# Fitting a minibinder to an SMI1/KNR4 protein

The surface to be covered is the edge and face of a beta sheet on an SMI1/KNR4 family protein from Nocardia. The edge offers backbone hydrogen bonds to an incoming strand, while the face and nearby helices display aromatic side chains bordered by charged ones. Every structure and binding outcome here is a prediction, with no measurements behind it.

Target sequence: MSRESADARQDELFRLIWDAMVEAAPPDWLRLDLMYMSVGDATELTLWGAWHEPELRSLDVPEPVELALQELRSTMYKPGEGTWFAARFYLTAPRQEFVIFDFDNDPAFENPIDPSEWRRDIALYPRDPQFVQKWLRELLT

Starting binder: MRFRFYISEDIYEYEIKEAAKELGIDEEELRDMVDKIMTGEVSDDEFDEILDKLIELFELYIEYKRERKR

Modelled complex:
């Protein structure tokens, strides 16, 4: 895939994710918060929304969103440098879009995942030694 | 520690130490804000305030990068 085609596809994936967050939310949301973590075959994905009422509301995540997030991980892979383990998408009304991708920190999986998931992920998205943090190296040995 | 963020149309790569230096703020303060936003382990009121501040800082970071290119 050419760099221009990869950039265009990446833009498409961002649009799909942002648009789907808006579509999943009942009207008049103030902030939407999508969190995704992926290592090997292990994933955690949540979507929460805030309204004028104090309690946060859990929303169903449309299935195309997880597929788009999986593909986004592959598009952001750089050979020898890996890809991100966690992403947090924030949408603030009316449409302030903000996301952070974390490439090097241990993701905050609610349930501990098997070290084999880490080995599987590193086999799919290899990292040169300088990109393997101490905590990750310890998990892989 | 490598992070990327997206605001507007582009993805910007950063490391906490370098971004803090370029923004003229304390490295530990920036790290704390990013950590809290990535984990969500703060009160809802504190969270909104931190998120708004972080977005503002990264908007300034984008302007800094654009001025360096021109």

The binder's first strand runs along the sheet edge, its R4 and Y6 pairing through the backbone with target F101 and V99. Two binder helices cover target R88, Y90 and F98. Each step tests a set of swaps in the binder against the baseline, the best design so far.

## What does F3Y + Y61M do?

Predicted affinity is much lower, and the variant cannot be placed reliably on the target. Binder F3, in the first strand, rests against target I100 and D102, and tyrosine adds only a hydroxyl. Binder Y61, in the third helix, has no lasting target contact, though replacing it could affect the fold. Neither swap can be blamed alone.

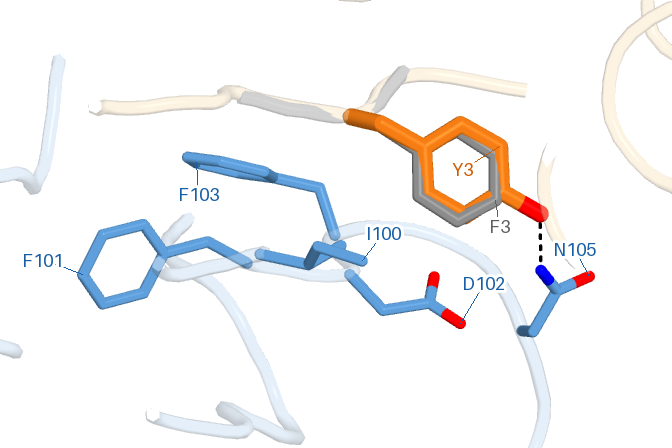
F3Y near target I100, D102 and N105, with the old side chain in gray, the new one in orange and target residues in blue. Each close-up shows one of several predicted models, with close polar atoms joined by dashes; the text goes by what most predictions agree on, which may be fewer bonds.

## How does D48S + E59N fare?

This pair is expected to reduce affinity sharply. Both swaps remove a negative charge from the third helix. Binder D48 forms a salt bridge with target R31, which serine only grazes, while position 59 skims target Q96 before and after. The lost bridge is a plausible cause, and a new hydrogen bond from binder I37's backbone to target R88 apparently cannot compensate.

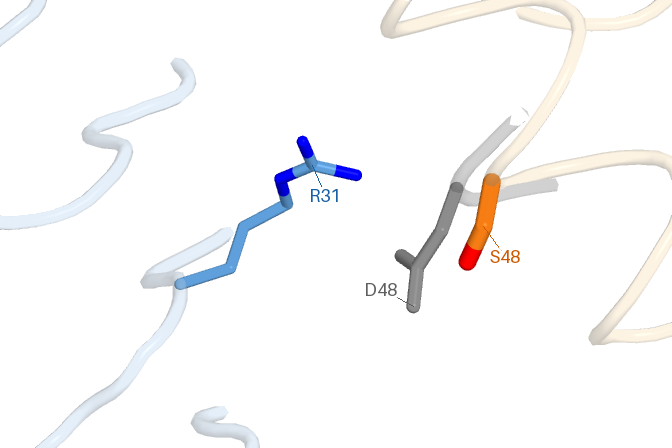
D48S beside target R31.

## What comes of R2Y + F5R + E59N?

The variant is predicted to bind far worse, with no dependable binding arrangement. Binder R2, in the opening loop, makes a salt bridge to target D104 and lies against target F103 and F131. Tyrosine cannot supply that charge. F5R puts a charge where a ring meets target F98, and E59N alters a marginal contact. Either of the first two could be costly.

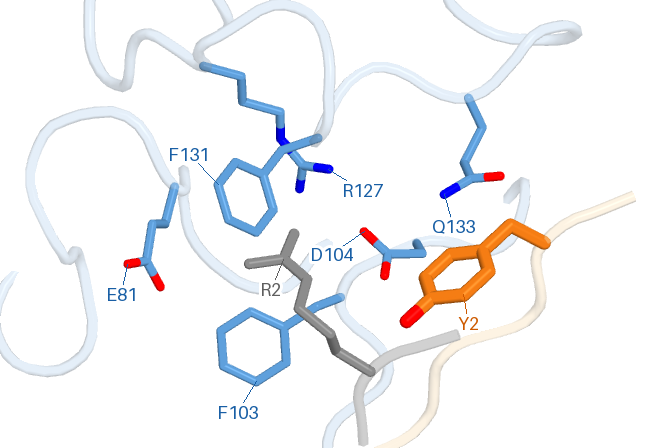
R2Y, overlaid on the earlier design's pose, near target E81, F103, D104 and F131.

## Where does M1S + R4L + L54M lead?

The set is computed to be strongly unfavorable, and its position on the target is uncertain. Serine shortens binder M1, which touches target D104, N105 and Q133. Leucine removes the charge of binder R4, beside target M76, F101 and F103, while L54M alters a helix residue that brushes target F98. These contacts do not single out a culprit.

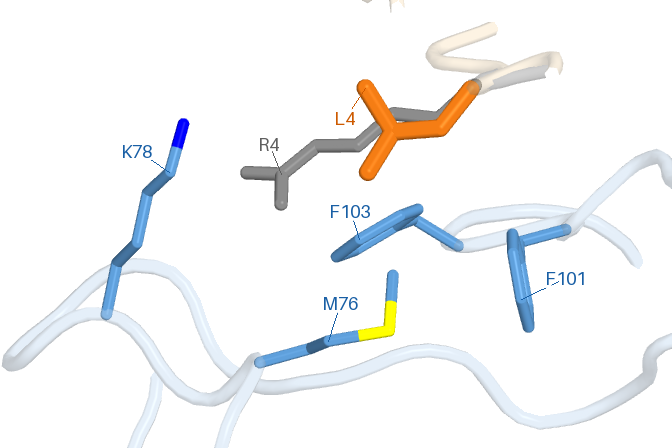
R4L among target M76, K78, F101 and F103.

## What about I11R + D48E + L51F?

These swaps are expected to hurt considerably. In the second strand, binder R11 keeps isoleucine's contact with target F14 and adds a salt bridge to target D11. Binder E48 still pairs with target R31, but F51 loses leucine's contact with that arginine. Binder E13's bridge to target K78 and binder I37's hydrogen bond to target Y90 also disappear, perhaps outweighing gains that include extra backbone pairing with target E97.

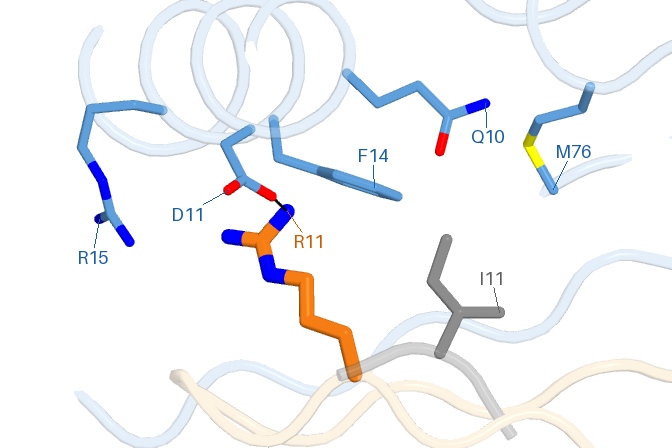
I11R near target D11 and F14.

## What happens with F3Y + R4L + Y14F?

Predicted affinity is much higher, and this becomes the baseline. Binder Y3 still lies against target I100 and D102 and adds a hydrogen bond to target N105. Binder L4 keeps the backbone pairing and the contacts with target M76, F101 and F103, but no longer holds a positive charge near target K78. Leucine plausibly suits this oily patch.

Y14F, in the second strand, gives up a faint touch on target I100, and elsewhere binder R2 gains a salt bridge to target E81. F3Y and R4L each appear earlier in an unfavorable set, so their companions seem to matter, and the credit belongs to the trio.

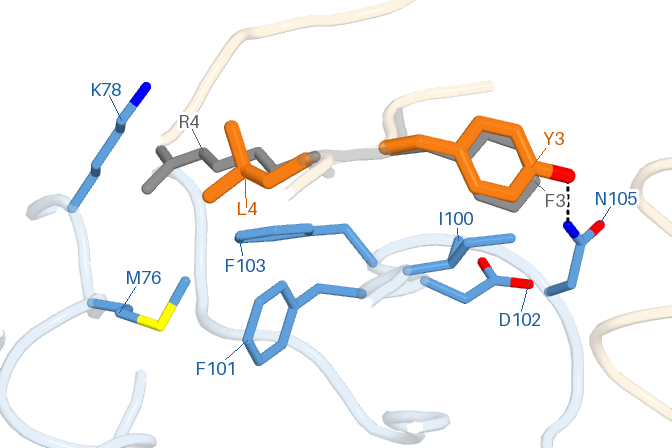
R4L and F3Y near target M76, K78, F101, F103 and N105.

## Does S8A + K65R make a difference?

The pair is expected to enhance affinity, and both swaps join the baseline. Binder position 8, in the loop after the first strand, grazes target E97 as either serine or alanine. Position 65, in the third helix, makes no lasting contact either way. Binder F5 loosens its contact with target F98. None of this explains the gain.

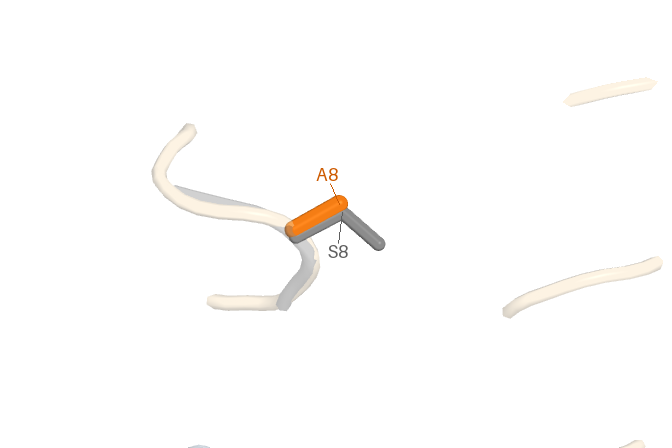
S8A, with no target residue close enough to be drawn.

## How does M1N + F5L + L51W turn out?

It is predicted to bind far worse, without a trustworthy placement. Binder L51 fits among target R31, Y90 and F98, where tryptophan may be too bulky. The other swaps cloud that reading: M1N changes a residue touching target D104 and Q133, and F5L removes a ring that skirts target F98, V99 and I100.

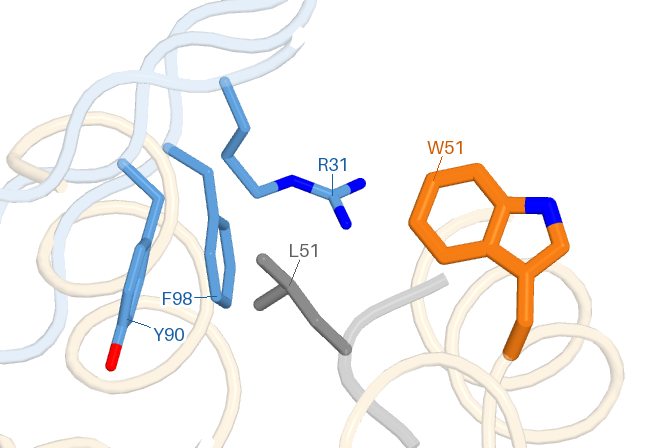
L51W, overlaid on the earlier pose, beside target R31, Y90 and F98.

## What follows from F5L + R70Q?

Predicted affinity is again much lower, and the binding geometry is unresolved. Binder R70, the last residue, has no persistent target contact, and F5 meets the sheet only lightly. The ring might support the binder's own fold, but the interface contacts offer no clear explanation.

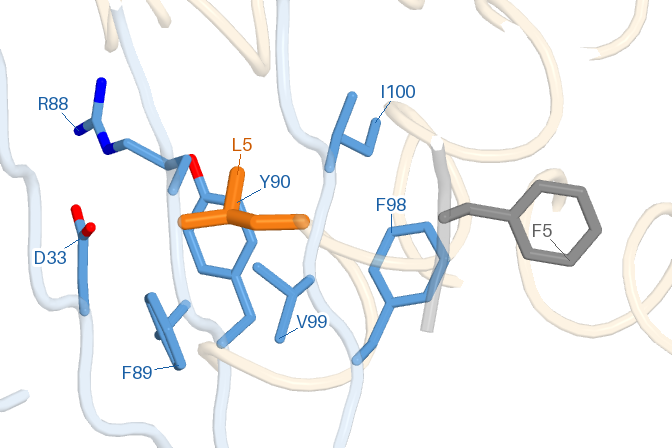
F5L, overlaid on the earlier pose, near target F98, V99 and I100.

## What is the effect of I11S + K69G?

This pair is computed to be very unfavorable. Binder I11 leans on target F14, a hydrophobic contact that small, polar serine loses. Binder L4 also parts from target F103, and binder Y6 from target W18. Position 69 makes no steady contact, though glycine could loosen the helix end.

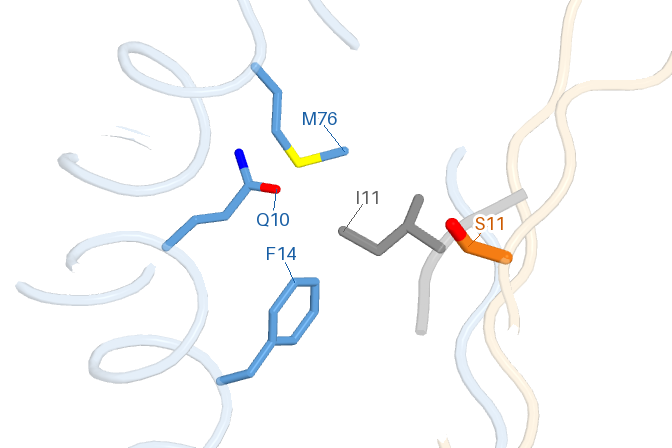
I11S near target Q10, F14 and M76.

## How does F14G + F47Y compare?

The swaps are expected to reduce affinity greatly, leaving no reliable fit. Binder F14 only brushes target I100, but flexible glycine could destabilize its strand. In the third helix, binder F47 sits against target Y90, where an added hydroxyl may be awkward. Either could be responsible.

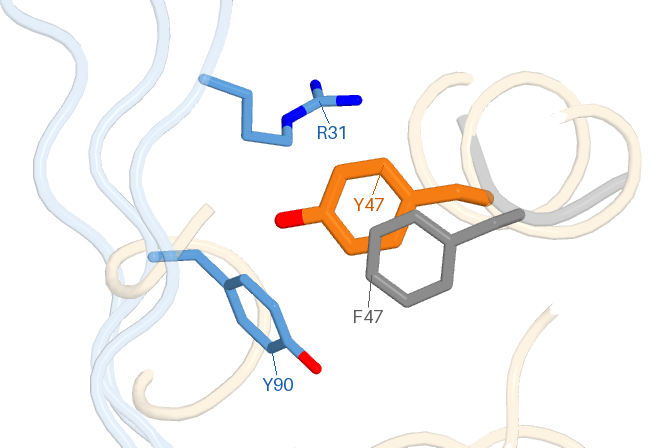
F47Y, overlaid on the earlier pose, beside target R31 and Y90.

## What does I11S + E15I + E59D bring?

Predicted affinity is far lower, and the variant's placement is doubtful. Serine again replaces the isoleucine that covers target F14. Binder E15, in a loop, has no stable target partner, and E59 merely skims target Q96, so I11S is the likeliest suspect from contacts alone.

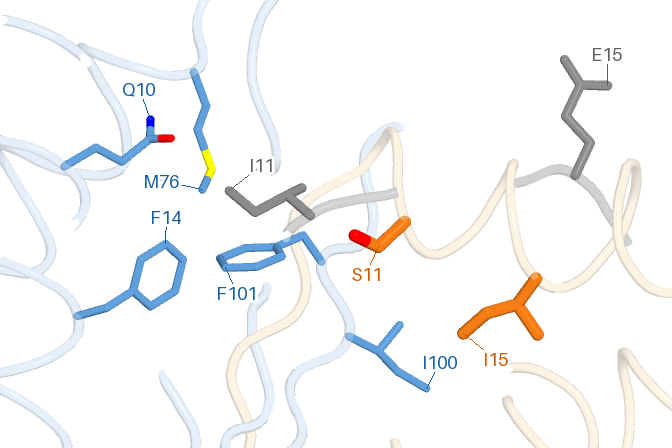
I11S and E15I, overlaid on the earlier pose, near target F14, M76, I100 and F101.

## Where does D52T + I55T take the design?

It is expected to hurt badly, and no convincing complex emerges. In the third helix, binder D52 makes a salt bridge with target R31, and I55 rests on target Q96 and F98. Threonine lacks the first residue's charge and offers less hydrophobic surface than the second, so both contacts may suffer.

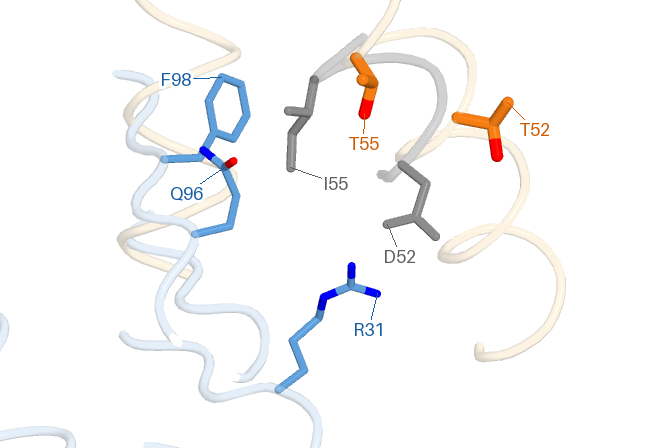
I55T and D52T, overlaid on the earlier pose, beside target R31, Q96 and F98.

## What about F47H + L51R?

The variant is predicted to bind much worse, with its orientation unclear. Binder F47 and L51 together cover target Y90, and both replacements are more polar. Arginine would also bring a positive charge next to target R31, a likely source of repulsion.

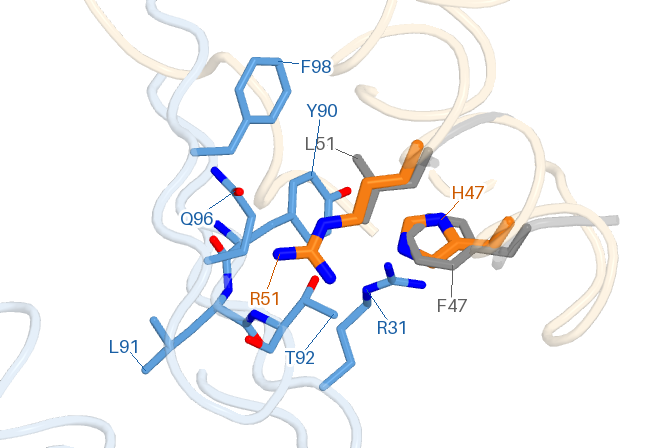
L51R and F47H, overlaid on the earlier pose, near target R31, Y90 and F98.

## How does M1S + Y6K + L54M fare?

The trio is computed to be highly unfavorable and cannot be positioned with confidence. Binder Y6 nestles against target F14, W18, E97 and V99, and lysine is probably a poor substitute for its flat ring. M1S and L54M, which alter residues touching target D104 and F98 respectively, also share an earlier unfavorable set, so they may contribute.

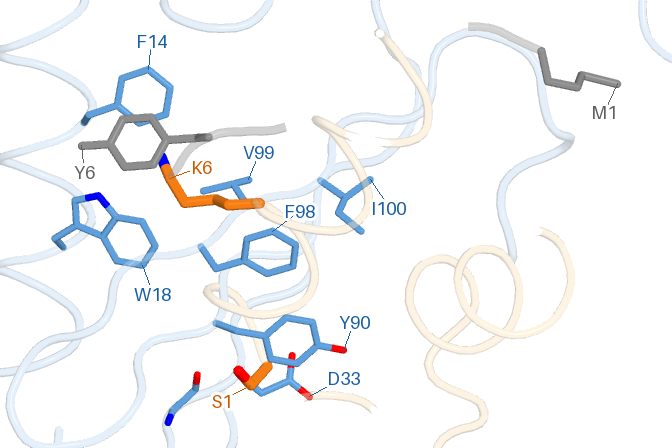
Y6K and M1S, overlaid on the earlier pose, with target F14, W18, F98 and V99.

## What comes of Y3F + M38K?

Predicted affinity is much lower, with no settled binding mode. Y3F removes the hydroxyl that can bond to target N105. Binder M38, in the second helix, lies against target A86, R88 and I100, so lysine would put a positive charge beside an arginine on a partly oily patch. Both are plausible costs.

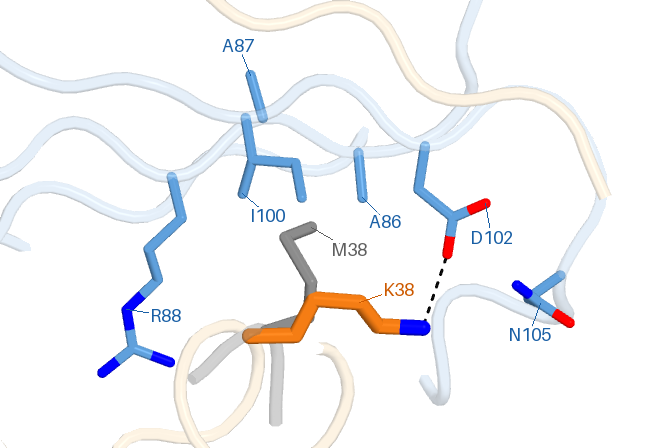
M38K near target A86, R88 and I100.

## What does D10E + I11S + R70Q do?

This set is expected to reduce affinity substantially. Binder positions 10 and 70 lack lasting target contacts before and after. Serine at 11 once more loses target F14, and binder L4 again leaves target F103. The repeated pattern points toward I11S, although it is never tested alone.

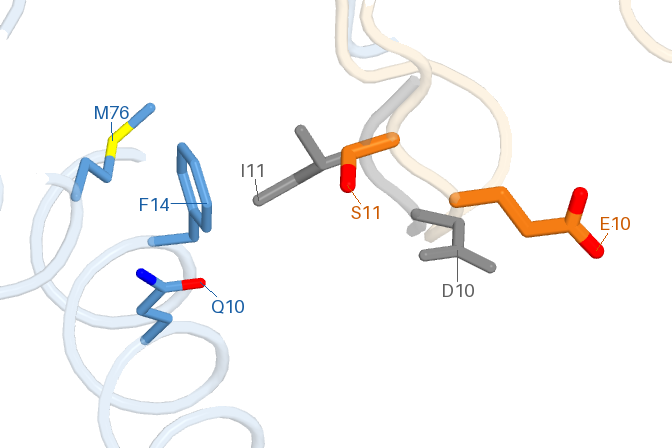
I11S and D10E near target Q10, F14 and M76.

## What happens with L51A + E59D?

The design is predicted to bind far worse, and where it sits is uncertain. Alanine is probably too short to fill leucine's place among target R31, Y90 and F98. E59D keeps its charge and shortens a side chain that hardly reaches target Q96, so it looks like the milder swap.

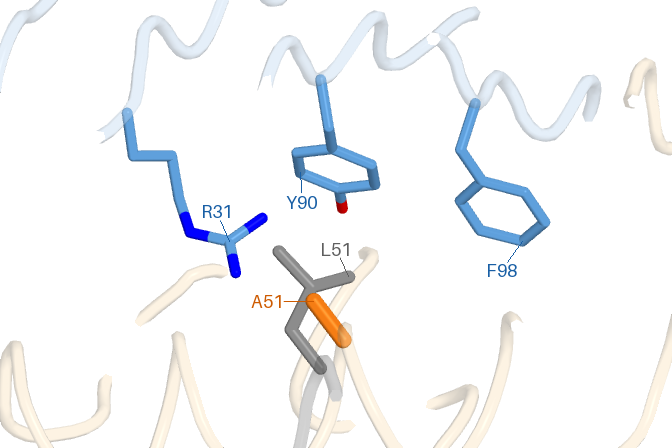
L51A beside target R31, Y90 and F98.

## How does A8G + E13Q turn out?

Predicted affinity is lower, though the drop is less severe than the other losses. Binder E13, in the second strand, forms a salt bridge with target K78, which neutral glutamine only grazes. Glycine at 8 skims target E97 as alanine does, but may loosen the loop. Binder R2 also loses its bridge to target E81, so weaker charge pairing is a reasonable explanation.

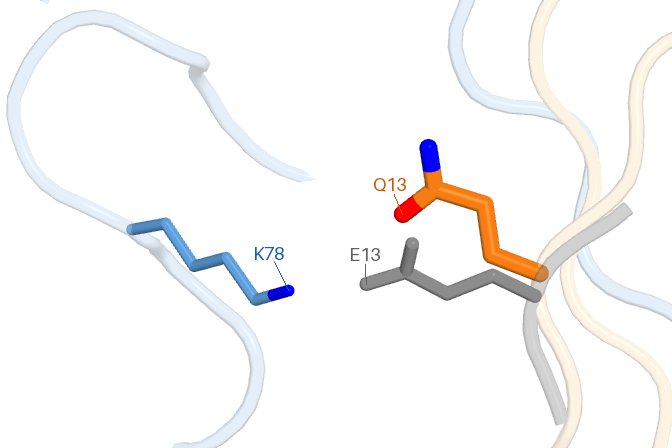
E13Q beside target K78.

## The design with F3Y + R4L + S8A + Y14F + K65R

The best design overall carries these five swaps. Its predicted affinity is much higher than the starting binder's, and its interface is modelled with confidence.

Final binder: MRYLFYIAEDIYEFEIKEAAKELGIDEEELRDMVDKIMTGEVSDDEFDEILDKLIELFELYIEYRRERKR

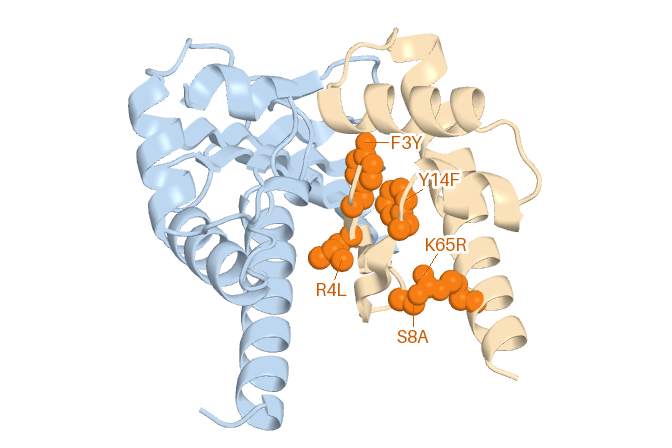
The final complex, with the target in pale blue, the binder in pale orange and side chains that differ from the start as orange spheres.

## What does this target want from a binder?

The predictions favor a strand whose backbone, at binder positions 2, 4 and 6, pairs with target F103, F101 and V99. Along it, they favor arginine at 2 for target E81 and D104, tyrosine at 3 for target N105, leucine at 4 for the oily patch around target M76, and an aromatic ring at 6 for target F14 and W18. On the second strand, isoleucine at 11 covers target F14 and an acid at 13 meets target K78.

On the sheet's face, the favored design has methionine at 38, hydrophobic residues at 37, 47, 51, 54, 55 and 58 over target Y90 and F98, and acids at 48 and 52 beside target R31. Leucine looks well matched to 51, since every set with a larger, smaller or charged residue there has much lower predicted affinity.

The predictions argue against trimming hydrophobic contacts, neutralizing the salt-bridging acids, or placing positive charges near target R31, K78 and R88. Because every step combines swaps, each single-position preference remains an inference.